# Reading the interface between a minibinder and MsrB

A tryptophan marks this site on MsrB, the peptide methionine sulfoxide reductase of Lactococcus lactis subsp. cremoris. The surrounding surface is largely made of loops, which offer hydrophobic side chains, backbone hydrogen bonds and scattered charges. An 85-residue minibinder was modelled against it, making contact through three strands, neighbouring loops and a helix.

Target sequence: MKKEELKKKLSPLAYRVTQENGTEAPFTNEFDDFFEKGLYVDIVSGEPLFTSLDKYQSGCGWPAFTQPIDKKMVKEKRDKSLFMERTEVRSSNADSHLGHVFTDGPLDKGGLRYCINSAALRFIPFDQLESEGYGDYIKYFS

Starting binder: MEEEKLKRAEEIIEIVLRRMPEFKKIMGLPEDAKVLFELDKNDIIWIVLVRKDGKVEFELPYNLDFSDEEIEKSLEKMKERLERQ

Predicted structure:
Amino acid sequence: MKKEELKKKLSPLAYRVTQENGTEAPFTNEFDDFFEKGLYVDIVSGEPLFTSLDKYQSGCGWPAFTQPIDKKMVKEKRDKSLFMERTEVRSSNADSHLGHVFTDGPLDKGGLRYCINSAALRFIPFDQLESEGYGDYIKYFS
Amino acid sequence: MEEEKLKRAEEIIEIVLRRMPEFKKIMGLPEDAKVLFELDKNDIIWIVLVRKDGKVEFELPYNLDFSDEEIEKSLEKMKERLERQ
């Protein structure tokens, strides 16, 4: 299988997050305070997950999005704990752990907050979408 | 759950709790806002600040294998972010 290949491809943190359901530290991660125009793709598969247009400043310590680029690109899994219920978000094709979705997002944008680990994402600037093979996604930026 | 994991979770909780009065003050939160803790099945200690009415103000999850230094850096960045508001 891909376990040995993934360990070579991914940083230890990215592997811990995506393959072992870990987390990265809040407020110190790459995309927490990052608002450049572009596309966020799964670091394992390259499947598209989020756009910068849906990114907002939530204050949670990780990149936050109001919705995925398409609901089919993410899967949700209930994650019950002693005190609370969280909804885990995974990528549909790579089955990477991405983070969690909460219901405390902006009401005028649907009320959801997808709180995603930066270590699970690769960013493609808007002006590089075509050259990186993501030209079909330019239309999502209106 | 292993005793060593619980001991590490408690150490992380203590680090975060030392900063909690400071965060409450910066955020303008009442002293009766509560801090909750949970160690989950993925070896993540969740530290959650909850208002009296049940509203979650923030969640701070840390892998048990994070160093004290990594946790302190995260908390310092949080302070800087909050002070900008």

All structures were computed, and the effect of each change was judged from a predicted interface rather than measured. Each mutant was made from, and compared with, the best design so far, here called the template. Edited residues always belong to the binder.

## The strands and loops facing target Thr23

The first mutant combined Lys41→Asn + Ile44→Ser + Pro61→Ser + Tyr62→Thr. Lys41 had formed a salt bridge with target Asp79, while Ile44 lay against target Gly22 and Thr23, Pro61 against target Thr23 and Trp62, and Tyr62 against target Pro26. The mutant came out far behind in the prediction, with no reliable placement on MsrB. Introducing several small polar side chains probably removed too much packing, though no single edit could be blamed.

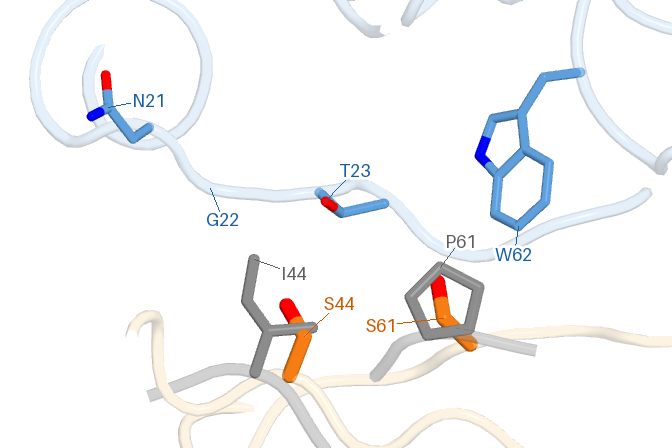
Pro61→Ser + Ile44→Ser near target Asn21, Gly22, Thr23 and Trp62, with old side chains gray, new ones orange and target residues blue. The close-ups each come from a single predicted structure, whose polar contacts are dashed; the text counts only contacts that most of the models share.

In Met1→Asn + Phe58→Met + Asn63→Asp + Phe66→Met, the first two positions had no steady target contact. Asn63 had hydrogen-bonded to the backbone of target Thr23, and Phe66 had rested on target Glu24 and Ala25. The combination was predicted to be slightly beneficial and became the template. Asp63 formed a salt bridge with target Arg16, and Met66 reached target Thr23 while keeping the earlier packing. Either change could have supplied the gain.

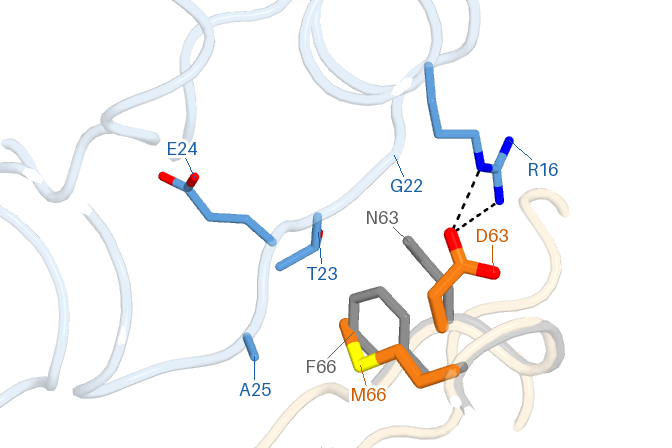
Phe66→Met + Asn63→Asp beside target Arg16, Thr23, Glu24 and Ala25.

Next came Asn42→Asp + Ile44→Asn + Leu60→Ser + Met66→Phe. Asn42 had contacted target Arg16 and Asn21, Ile44 and Met66 had together covered target Gly22 through Ala25, and Leu60 had grazed target Pro26 and Phe27. The prediction put this mutant far behind. Asp42 and Asn44 made new hydrogen bonds to the target loop, Ser60 brushed target Trp62, and Phe66 kept the same partners. These contacts did not explain so large a loss.

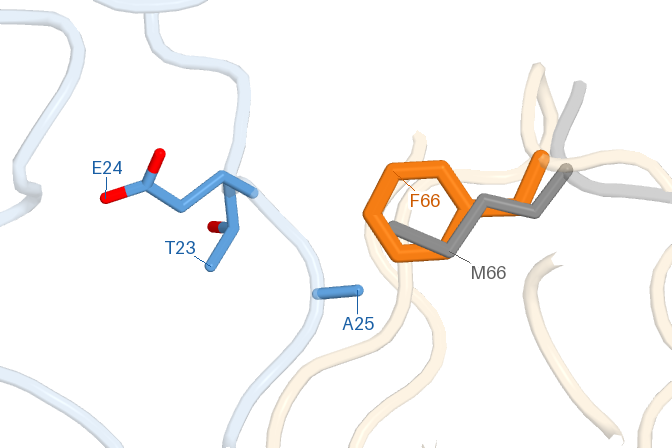
Met66→Phe against target Thr23, Glu24 and Ala25.

## The sheet facing target Ser81 to Arg86

Glu38→Phe + Asp63→Leu replaced two acids. Glu38 had hydrogen-bonded to target Ser81 and the backbone of target Leu82, and Asp63 had paired with target Arg16. The edits were predicted to be strongly deleterious. Phe38 lay against target Leu82 and Phe83, and Leu63 against target Arg16, but nonpolar contact apparently could not replace the combined polar interactions.

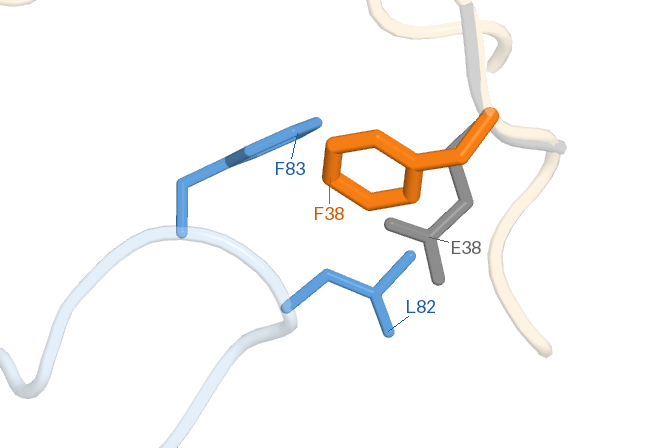
Glu38→Phe near target Leu82 and Phe83, with the old binder laid onto the new pose.

Val50→Arg + Glu59→Asn changed a valine without a steady partner and a glutamate that touched target Met84 and formed a salt bridge with target Arg86. The predicted effect was neutral, so the template stayed. Arg50 skimmed target Phe83, and Asn59 retained the methionine contact, suggesting that the salt bridge was dispensable.

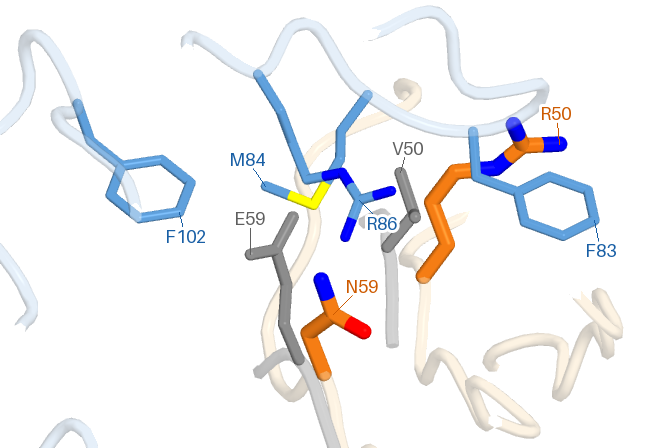
Glu59→Asn + Val50→Arg near target Phe83, Met84, Arg86 and Phe102.

Glu10→Ile + Glu59→Asn altered the same glutamate alongside a helix position with no steady target contact. This mutant came out about level in the prediction. Asn59 made only glancing contacts, while binder Glu38 took up a salt bridge with target Arg86, possibly compensating.

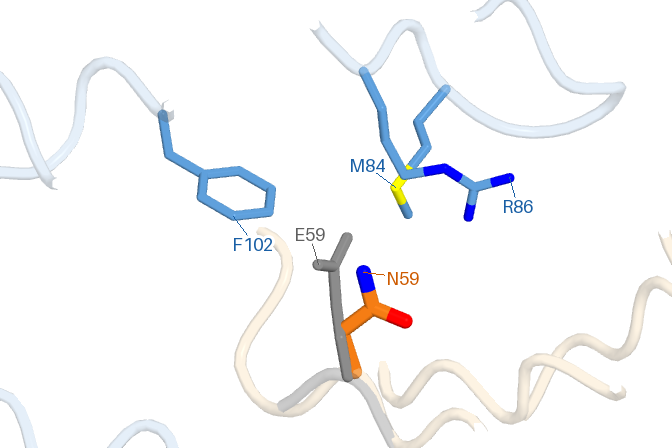
Glu59→Asn beside target Met84, Arg86 and Phe102.

Glu38→Trp + Ser74→Val replaced the glutamate bonded to target Ser81 and Leu82 and a serine hydrogen-bonded to the backbone of target Pro26. The mutant fell far behind in the prediction, and its position on the target became uncertain. Valine lacks a hydroxyl and tryptophan needs much more room, so either could have disturbed the fit.

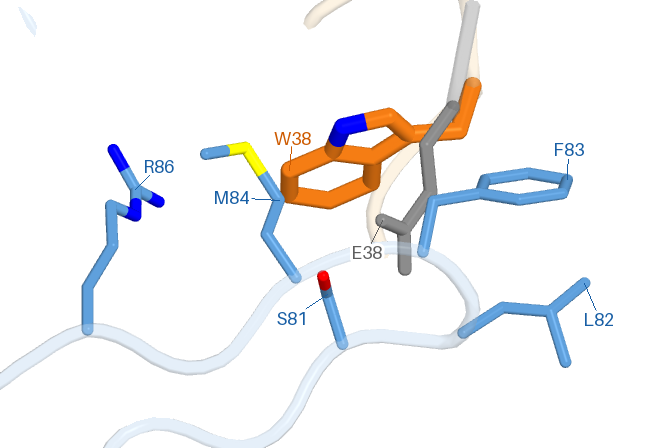
Glu38→Trp near target Ser81, Leu82, Phe83, Met84 and Arg86.

Before Leu36→Ile + Ile44→Ser, Leu36 had touched target Phe83, and Ile44 target Gly22 and Thr23. The pair was predicted to be neutral and was not kept. Ile36 lost steady contact, Ser44 only brushed the target, and binder Glu38 lost its hydrogen bonds. New packing by binder Trp46 on target Thr23 and Leu82 may have offset these losses.

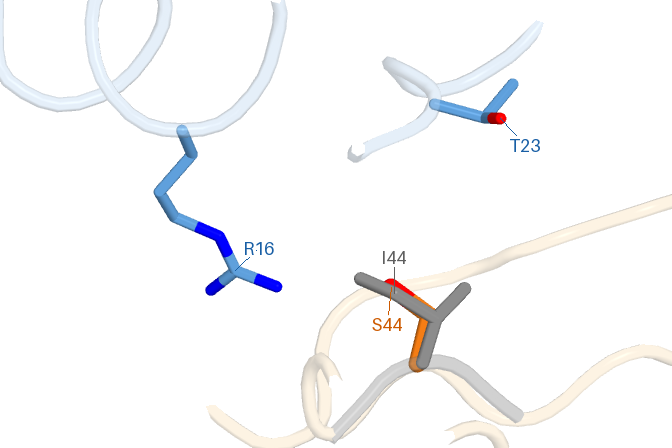
Ile44→Ser near target Arg16 and Thr23, with the old binder superimposed on the new pose.

## The contacts around target Arg16 and Phe27

Asn42→Asp + Met78→Ala involved a loop and a helix. Asn42 had touched target Asn21 and made a backbone hydrogen bond to target Arg16, while Met78 leaned on target Phe27. The mutant came out slightly ahead in the prediction and became the template. Both new residues kept those contacts, and binder Val48 gained one with target Met84. Extra negative charge near the arginine may have helped, although the contacts gave no clear reason.

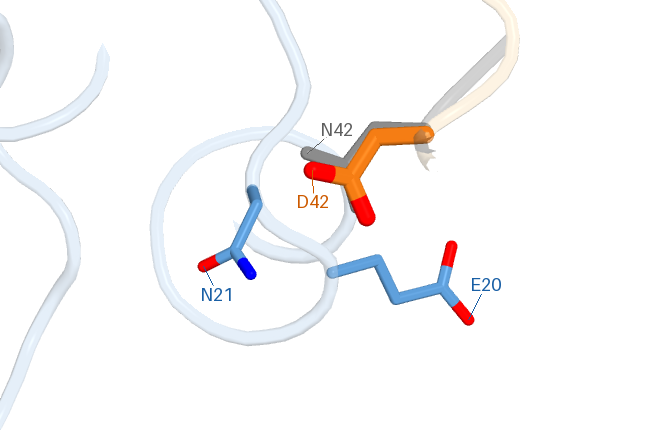
Asn42→Asp beside target Glu20 and Asn21.

Asp42→Asn + Asp63→Asn + Met66→Ser + Lys73→Glu changed both aspartates contacting target Arg16, the methionine on target Glu24 and Ala25, and a lysine on target Thr28. This set was predicted to be deleterious. Asn42 made only faint contact, Asn63 exchanged the salt bridge for a hydrogen bond to the backbone of target Thr23, and Ser66 lost its packing. Glu73 kept its partner. A looser hold around target Arg16 and the adjoining loop was a plausible cause.

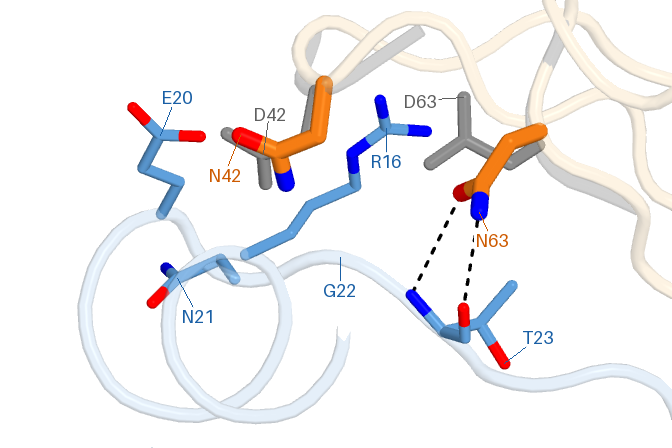
Asp63→Asn + Asp42→Asn near target Arg16, Glu20, Asn21 and Thr23.

## The middle strand and its neighbours

Trp46→Tyr + Ser74→Phe replaced the ring lying against target Arg86 and His100 and the serine bonded to target Pro26. The prediction placed the mutant far behind and gave no dependable binding geometry. As in the earlier Ser74→Val mutant, a larger hydrophobe may have fitted poorly against the target backbone, but neither serine edit was tested alone.

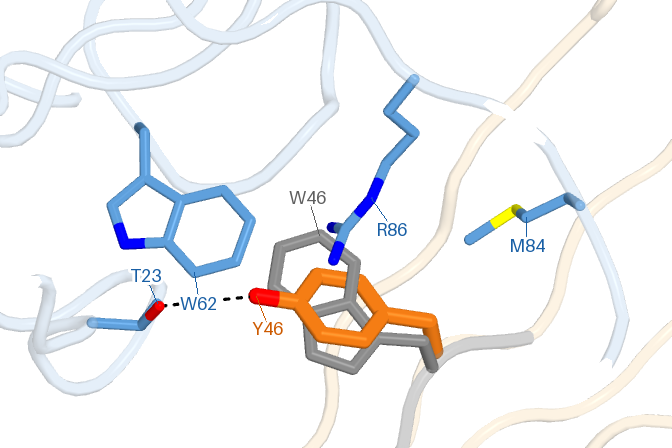
Trp46→Tyr near target Thr23, Trp62, Met84 and Arg86, with the old binder laid onto the new pose.

Glu38→Gln + Trp46→Asp changed that same tryptophan and the glutamate contacting target Ser81 through Phe83. The predicted outcome was essentially unchanged, and the template stood. Gln38 retained the hydrogen bond to the backbone of target Leu82, while Asp46 only grazed target Phe83 and Arg86. The large ring thus seemed dispensable here, casting more suspicion on Ser74→Phe in the preceding mutant.

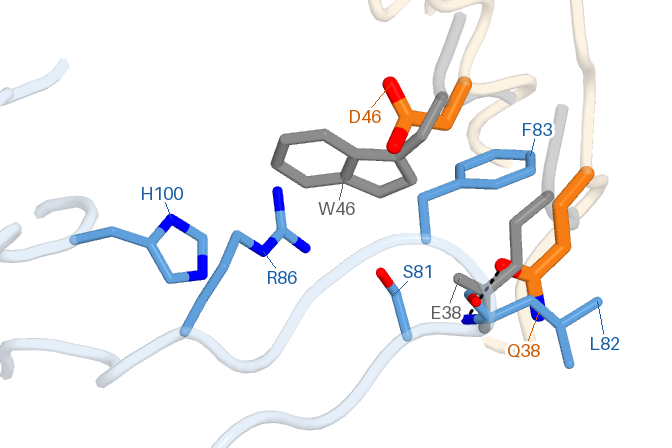
Glu38→Gln + Trp46→Asp beside target Ser81, Leu82, Phe83, Arg86 and His100.

## The third strand and the helix over target Phe27

In Pro30→Glu + Glu59→Met + Tyr62→Leu + Asp65→Glu, Glu59 had contacted target Met84 and Arg86, and Tyr62 target Pro26. The two loop positions had no steady partners. The combination was predicted to be strongly deleterious. The binder shifted, with Met59 against target Met84 and Phe102 and Leu62 making no steady contact. Aromatic rings pack well against proline, so losing the tyrosine may have mattered.

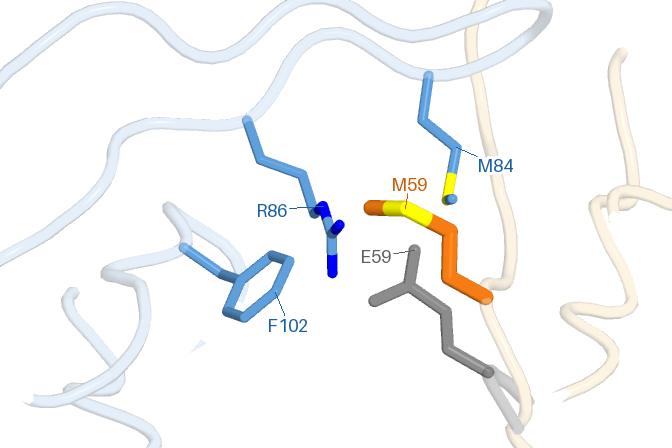
Glu59→Met near target Met84, Arg86 and Phe102.

Val48→Tyr + Pro61→Ile + Tyr62→Leu + Ala78→Leu replaced residues resting on target Met84, Trp62, Pro26 and Phe27, respectively. This mutant trailed far behind in the prediction and could not be placed with confidence. Added bulk, loss of the ring at binder position 62, or both could have spoiled the fit.

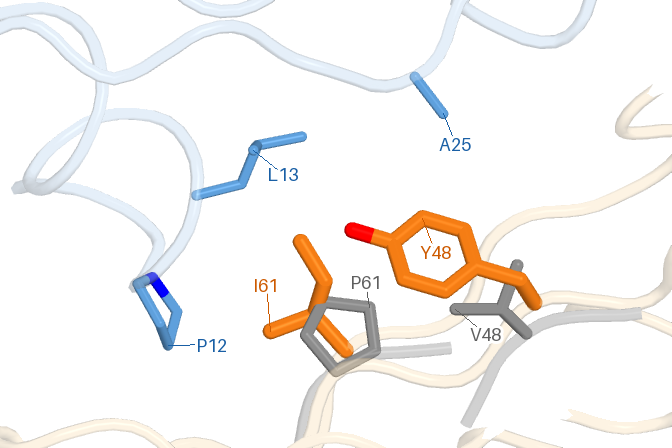
Pro61→Ile + Val48→Tyr near target Pro12, Leu13 and Ala25, with the old binder superimposed on the new pose.

Val50→Arg + Ala78→Met changed the valine without a steady partner and the alanine on target Phe27. The mutant came out behind in the prediction. Met78 kept that contact and Arg50 found none, but salt bridges disappeared between binder Glu59 and target Arg86, and between binder Arg84 and target Asp33. Those indirect losses may have contributed, although the former had been tolerated before.

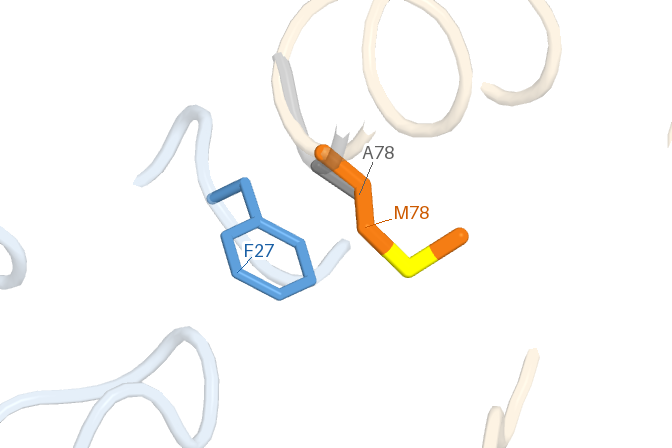
Ala78→Met against target Phe27.

Glu31→Asp + Tyr62→Phe + Asp63→Asn + Ala78→Met altered a loop residue without steady contact and the partners of target Pro26, Arg16 and Phe27. The predicted effect was strongly deleterious. Phe62 and Met78 kept their packing, while Asn63 hydrogen-bonded to target Arg16 and Thr23. The salt bridge was gone, as was binder Asp42's backbone bond to that arginine, but these changes only partly explained the size of the drop.

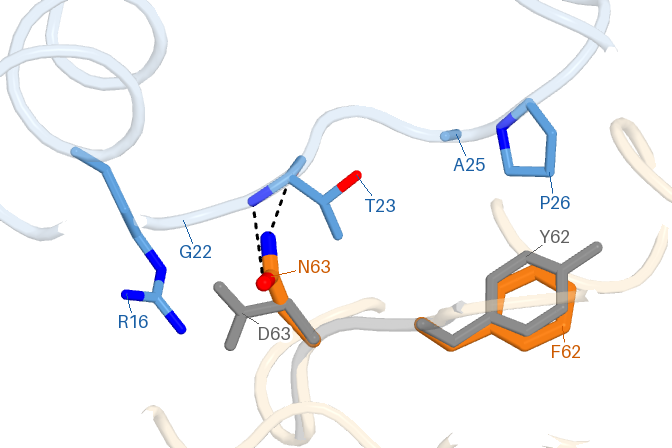
Asp63→Asn + Tyr62→Phe near target Arg16, Thr23, Ala25 and Pro26.

Tyr62→Leu + Arg84→Lys replaced the ring on target Pro26 and the arginine paired with target Asp33. The prediction left this mutant far behind, with no trustworthy arrangement of the complex. Because lysine preserves the charge and every mutant carrying Tyr62→Leu fared badly, the tyrosine edit was the likelier cause.

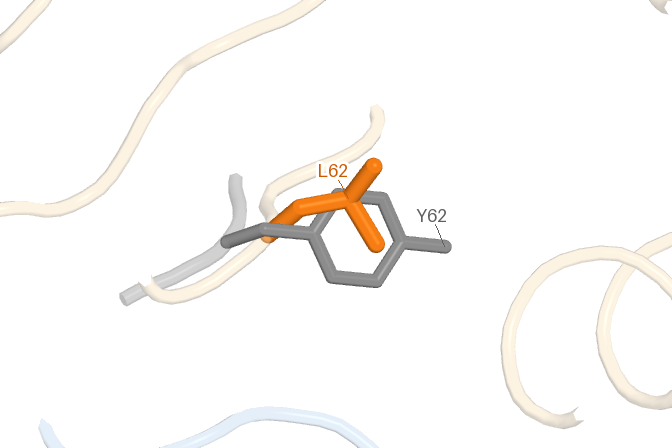
Tyr62→Leu, with the old binder laid onto the new pose and no target residue close enough to draw.

In Leu6→Ile + Val50→Arg + Pro61→Gln + Ala78→Met, the first two positions lacked steady contacts, while Pro61 had touched target Trp62 and Ala78 target Phe27. The mutant came out ahead in the prediction and became the template. Gln61 lay against both target Thr23 and Trp62, Met78 kept its partner, and Arg50 brushed target Phe83. Since Val50→Arg + Ala78→Met had fallen behind and Ile6 made no steady contact, the longer reach of glutamine was the likeliest source of the gain.

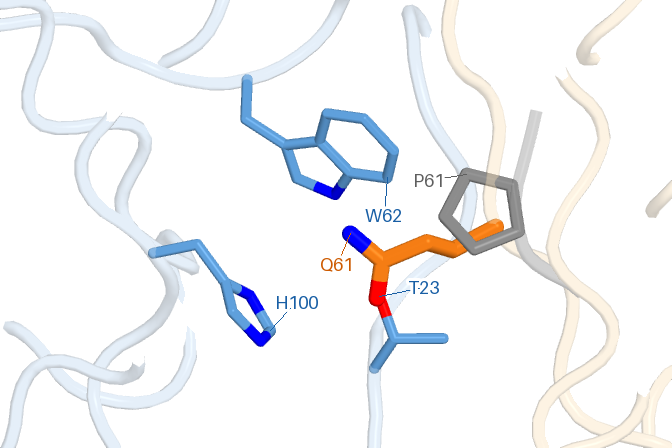
Pro61→Gln beside target Thr23, Trp62 and His100.

## The whole interface

That template was the best design overall, far ahead of the start in the prediction and with a confidently modelled interface. It carried Met1→Asn + Leu6→Ile + Asn42→Asp + Val50→Arg + Phe58→Met + Pro61→Gln + Asn63→Asp + Phe66→Met, with position 78 back at methionine.

Final binder: NEEEKIKRAEEIIEIVLRRMPEFKKIMGLPEDAKVLFELDKDDIIWIVLRRKDGKVEMELQYDLDMSDEEIEKSLEKMKERLERQ

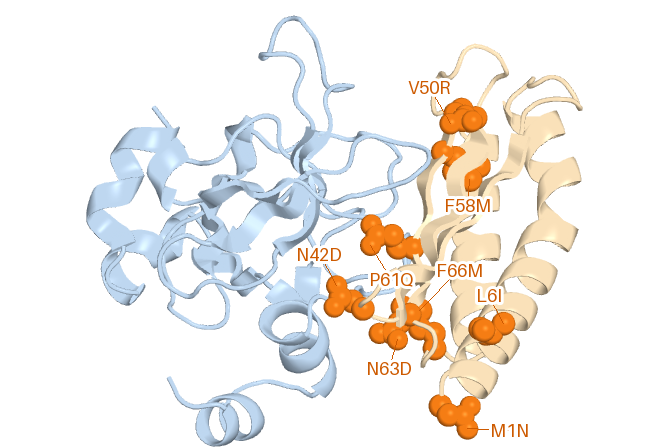
The final complex, with the target pale blue, the binder pale orange and side chains that differ from the start as orange spheres.

Because edits always came in groups, the preferences at individual positions remained inferences. The predictions favored a binder that followed the target closely from Arg16 to Phe27. That meant aspartates at binder positions 42 and 63 near target Arg16, glutamine at 61 spanning target Thr23 and Trp62, tyrosine at 62 on target Pro26, and a sizeable hydrophobe at 66 over target Glu24 and Ala25. On the binder helix, a small hydrogen-bonding serine suited position 74, either alanine or methionine at 78 met target Phe27, and the unedited Arg81 paired with target Asp32 and Asp33.

Across the binder sheet, the predictions favored glutamate or glutamine at 38 beside target Ser81 through Phe83, while positions 46 and 59 tolerated some polar replacements. They disfavored combinations that put an aromatic ring at 38, a larger hydrophobe at 74 or leucine at 62, removed the charge at 63, or made several packing residues small and polar at once.